The target is an N-acetyltransferase domain-containing protein from Puia.

Target sequence: MKGPFSVRPICKETDRTIVRELFRQEFYGPLQLLYPDEGLWEIYDSMETDDAYGAYLVFYNDRLLLLLEVHPPVQMDLAADYMSKPGTIGIYCFYANRQDPMNLPAIRTCIDALLGYRSIKRIVTRVNFVGPQDPRVALLEQAGFRRLAKSPDKSAIYYCTQDTFSLLGKNQNKHLLQNTF

Starting minibinder: MKELEKELDEYMEKSEERLRSSFLSIPHIRRVSKISMEKIKERMPPEYNKDIDKLIEKLDRFFDRLEKENKKN

All structures and outcomes here are computed rather than measured, so real binding may differ.

Weaker or stronger: the binder with K14I, in its first helix?

Result: Stronger, by prediction. Lysine only grazes target F27, whereas isoleucine rests against target F27 and Y28, whose rings probably prefer a nonpolar neighbour. The binder also shifts, and its E7 gains a hydrogen bond to the backbone of target Q32. This variant becomes the template, the best design so far, on which further swaps are made.

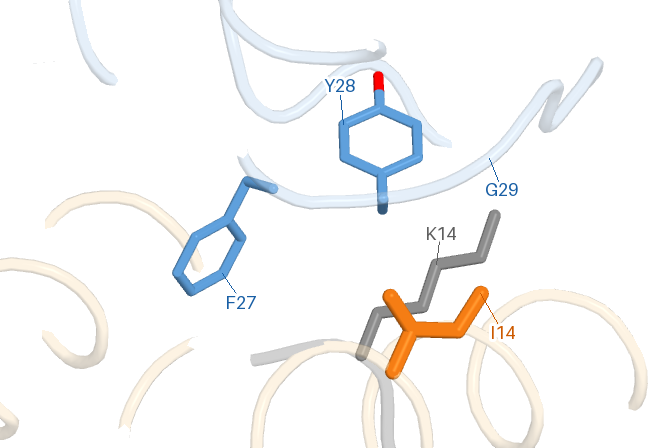
K14I beside target F27, Y28 and G29, with the old side chain gray, the new one orange and target residues blue. Only one of the repeated predictions is pictured each time, with dashes for its possible hydrogen bonds; the text counts only contacts that most of the models share.

Do L19N in the first helix and E69Y and N70H in the third leave binding better or worse than the template's?

Result: Far worse, as modelled, with no reliable bound position. In the template, binder L19 touches target F27 and N128, while binder E69 and N70 lie against target F129, N70 adding hydrogen bonds. No single swap can be blamed, and none is kept.

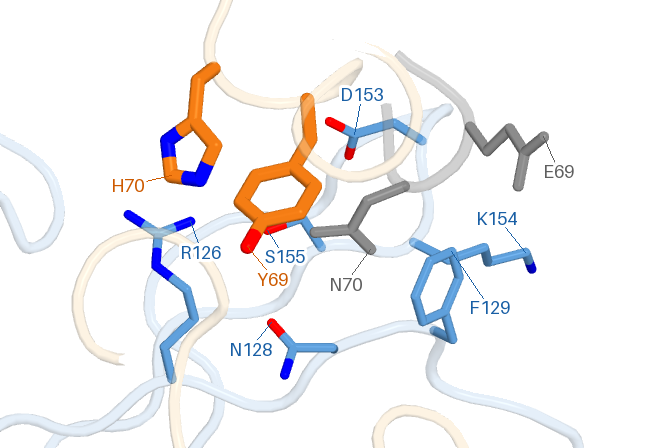
N70H and E69Y, laid onto the template's pose, near target N128, F129 and S155.

Does L24K, in the loop after the binder's first helix, damage binding?

Result: It does; predicted binding suffers badly, and the binder's placement becomes uncertain. Leucine nestles among target F27, Y92 and F94, where burying a charge is probably costly. Leucine stays.

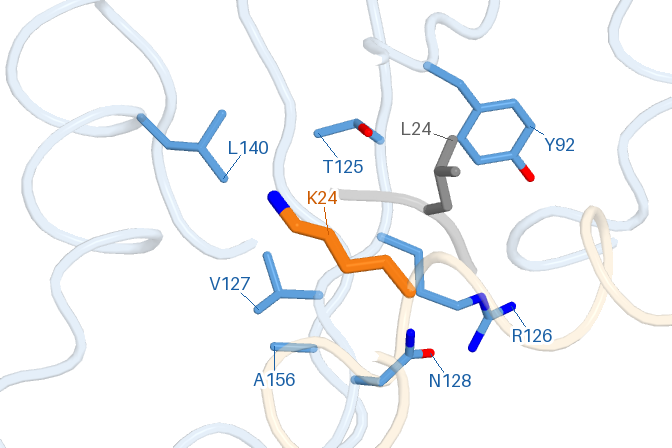
L24K, laid onto the template's pose, near target Y92, R126 and N128.

Is the I26K variant, altered at the start of the second helix, a weaker or stronger partner?

Result: Weaker, the prediction suggests, and without a dependable pose. Isoleucine lies against target N128 and F129, and a flexible, charged lysine likely covers that surface less well. The template stands.

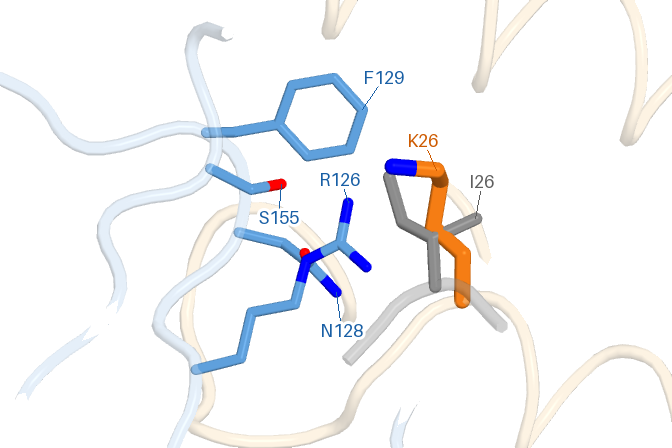
I26K with target R126, N128, F129 and S155.

Weaker or stronger: the binder with R18H in the first helix, L24T in the loop and K39V in the second helix?

Result: Neither, by prediction. Histidine still touches target E26 and F27 but lacks arginine's hydrogen bonds, and valine gives up a salt bridge to target E42. Threonine retains contact with target Y92 and the backbone bond to N128, suggesting that position 24 tolerates a small neutral residue better than lysine. The swaps may offset one another, and none is kept.

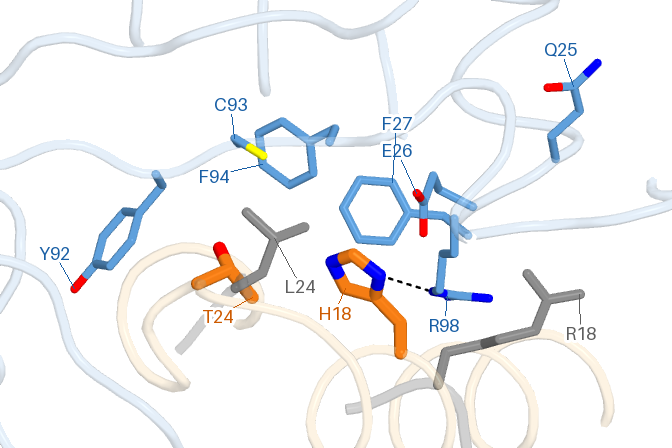
R18H and L24T with target E26, F27, Y92 and F94.

Does L19I leave the binder holding the target better or worse than the template does?

Result: Better, as modelled. The side chain trades target F27 for N128 and F129, and its backbone bonds to target R136 instead of N128. Elsewhere, binder E17 gains a salt bridge to target R98, and binder F23 a backbone bond to target C93. Branching nearer the backbone may seat this stretch more snugly. L19I joins the template.

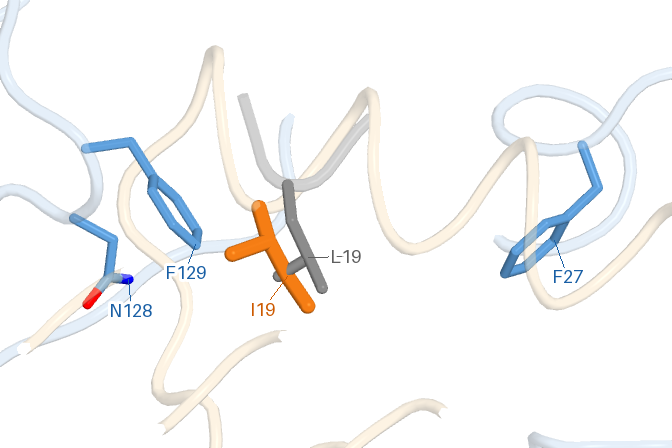
L19I with target F27, N128 and F129.

Does E7W, in the first helix, damage binding?

Result: It does; expected binding drops sharply, and no trustworthy pose emerges. Glutamate hydrogen-bonds to the backbone of target Q32, L33 and L34. A carboxylate suits a loop's exposed amide groups, and bulky tryptophan presumably cannot replace it. Glutamate stays.

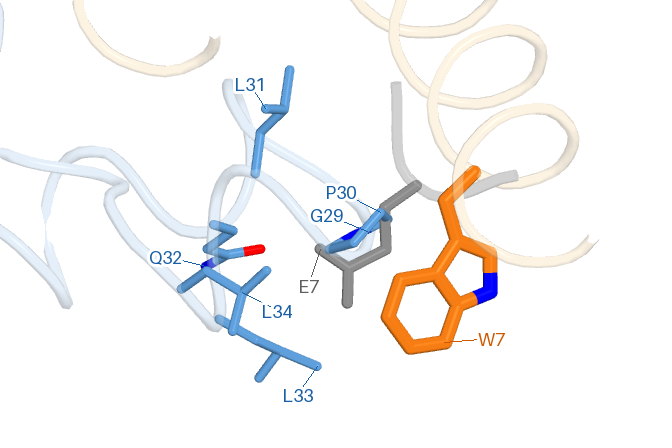
E7W beside the target loop from G29 to L34.

Is the E3R variant, altered near the binder's N-terminus, a weaker or stronger partner?

Result: Apparently neither, in the prediction. Glutamate only brushes target L33, while arginine leans on it, but this peripheral contact seems to add little. The swap is dropped.

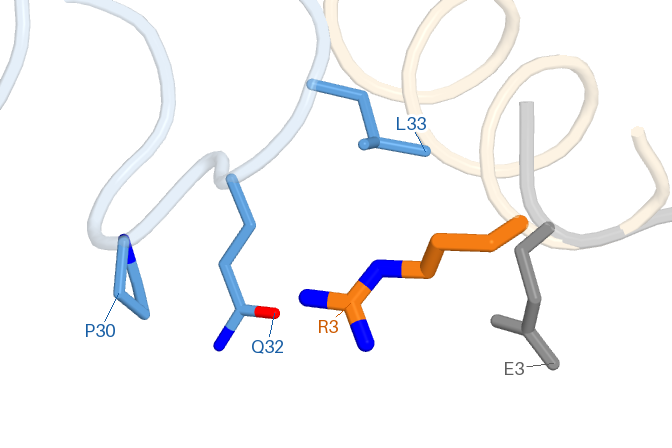
E3R with target P30, Q32 and L33.

Weaker or stronger: the binder with I29W, in the second helix?

Result: Stronger, as computed. Isoleucine touches target F94, while tryptophan reaches target F23 and P36. Its broad ring probably fills nonpolar space that the smaller residue leaves open. I29W enters the template.

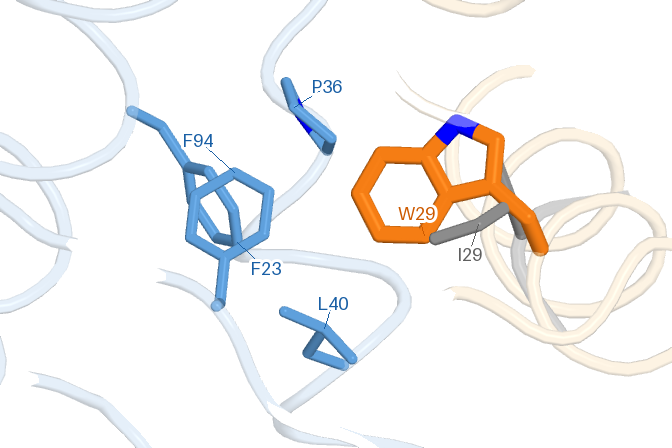
I29W with target F23, P36, L40 and F94.

Does S21T, at the end of the first helix, leave binding better or worse?

Result: Neither; predicted binding looks about equal. Serine and threonine both carry a hydroxyl, and both hydrogen-bond to target R98. The template keeps serine.

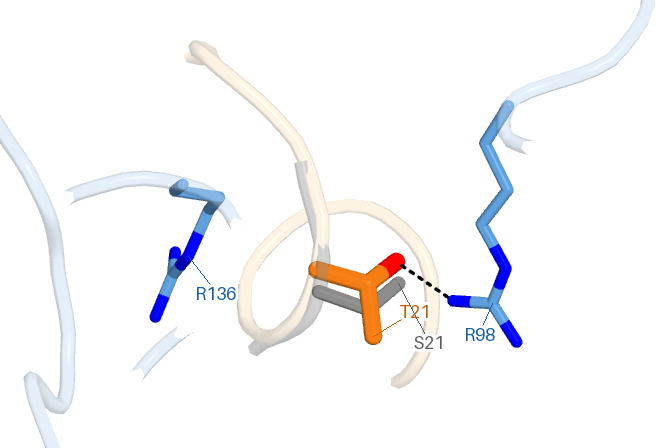
S21T with target R98 and R136.

Do E7A in the first helix, F23I in the loop and V32N in the second helix together damage binding?

Result: They do; modelled binding suffers greatly, and the pose is unresolved. Alanine cannot make glutamate's side-chain hydrogen bonds. Binder F23 normally sits among target C93, Y95, R136, L139 and L140, and binder V32 against target P36, G39, L40 and I43. Removing the ring or adding polarity could spoil these largely nonpolar contacts, but the effects cannot be separated. All are discarded.

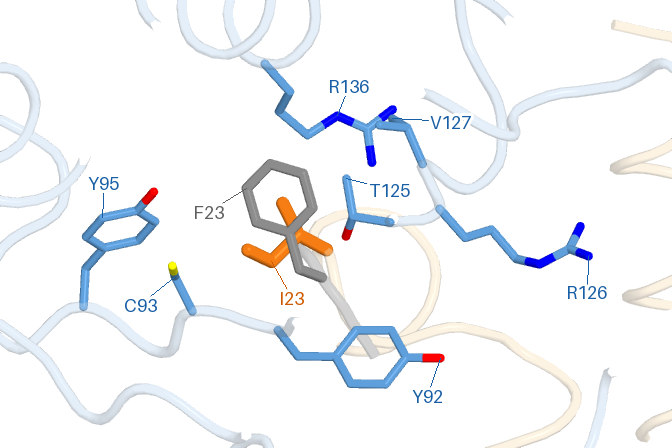
F23I with target C93, Y95, V127 and R136.

Is the L66W variant, altered in the third helix, a weaker or stronger partner?

Result: Much weaker, the prediction suggests. Leucine rests on target F129, which tryptophan hardly reaches despite its size. Binder E17 and R18 also lose their salt bridges to target R98 and E26, so the bulk may disturb the wider fit. Leucine remains.

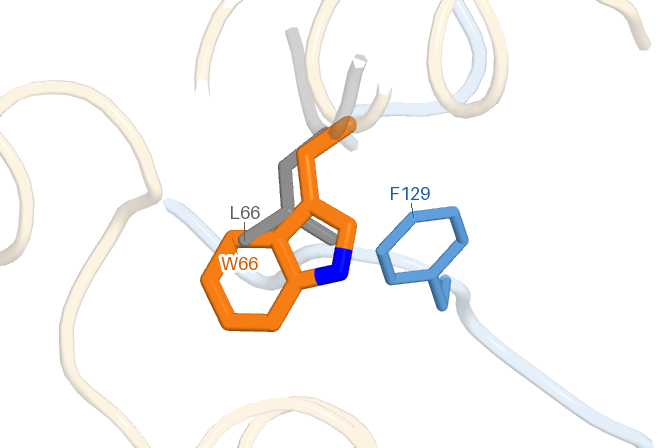
L66W with target F129.

Weaker or stronger: the binder with Y11M, in the first helix?

Result: Far weaker, by prediction, with no settled placement. Tyrosine lies against target L34 and P36. Aromatic rings pair well with proline, and flexible methionine probably cannot supply the same flat surface. The template is unchanged.

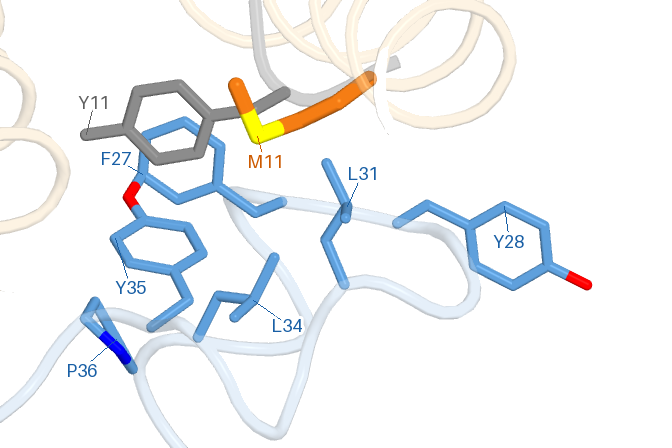
Y11M with target F27, L31, L34 and P36.

Do R20W and S21E in the first helix, with M37A in the second, leave binding better or worse?

Result: Far worse, as computed. Tryptophan preserves arginine's contacts with target F129 and R136. The new glutamate forms a salt bridge to target R98, but binder E17 loses its own, and alanine gives up methionine's contact with target L34. These changes do not clearly explain so large a drop or single out a swap. None is kept.

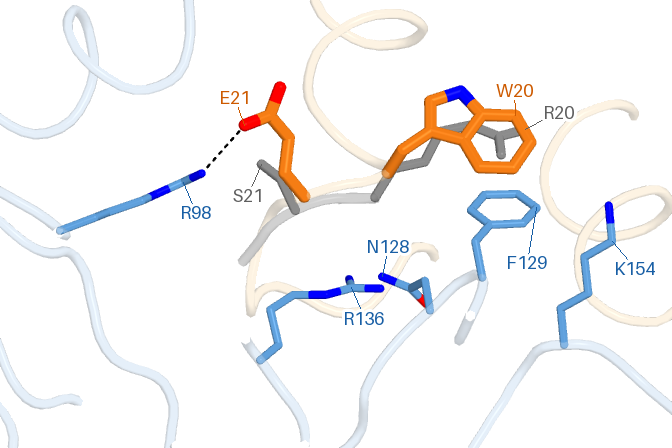
R20W and S21E with target R98, F129 and R136.

Does E7Y damage binding to the target?

Result: It does; predicted binding falls steeply, leaving the pose in doubt. Tyrosine's hydroxyl seems no substitute for the carboxylate that holds the backbone of target Q32 to L34. This agrees with the tryptophan variant and the one containing E7A, and glutamate stays.

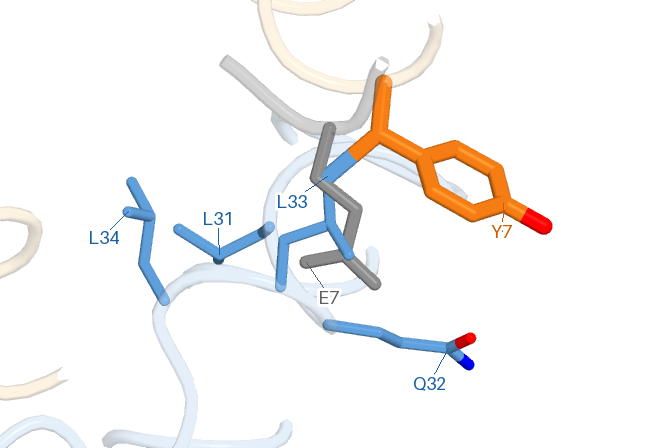
E7Y with target L31, Q32, L33 and L34.

Is the variant with S21T, R31Q in the second helix and K72E near the C-terminus a weaker or stronger partner?

Result: Stronger, it appears from the prediction. The contacts scarcely explain why: binder position 21 still bonds to target R98, 31 still touches target I43, and 72 only skims target K154. S21T alone makes little difference, so the gain may come from the other swaps or the combination, perhaps through reduced positive charge. All three are kept.

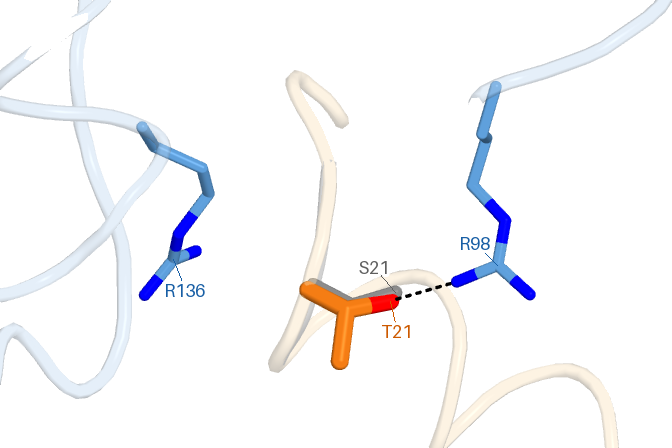
S21T, from the combined variant, with target R98 and R136.

This variant is the best overall. It carries K14I, L19I, S21T, I29W, R31Q and K72E, and is predicted to bind far better than the starting design.

Final sequence: MKELEKELDEYMEISEERIRTSFLSIPHWRQVSKISMEKIKERMPPEYNKDIDKLIEKLDRFFDRLEKENKEN

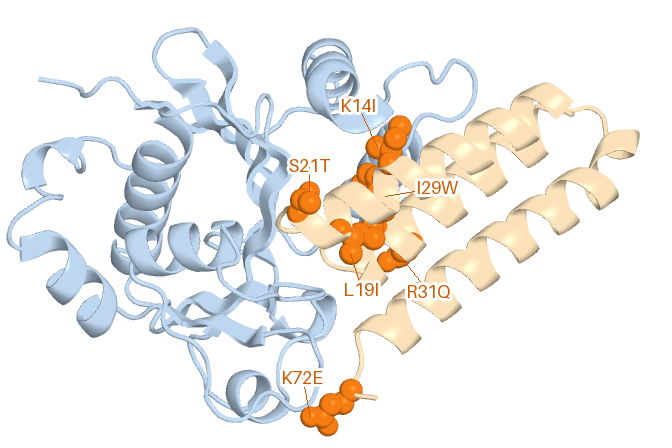
The final complex, with the target pale blue, the binder pale orange and side chains that differ from the start as orange spheres.

What, then, does this target want from a binder? In the first helix, the predictions favor glutamate at 7 to hold the backbone of target Q32 to L34, tyrosine at 11 against target L34 and P36, and isoleucines at 14 and 19 against target F27 and F129 respectively.

Further along, they favor an uncharged residue at 24, isoleucine at 26, a large aromatic at 29 reaching target F23 and P36, and leucine at 66 beside target F129. Binder F23, V32, M37 and N70 look worth preserving, though the evidence comes only from combined swaps. Binder position 3 accepts either charge, and 21 takes serine or threonine.

The predictions argue against lysine at 14, 24 or 26, methionine at 11, aromatics at 7 and tryptophan at 66. Extra bulk seems to help where nonpolar space awaits it, and to hurt where it displaces hydrogen bonds or an existing close fit.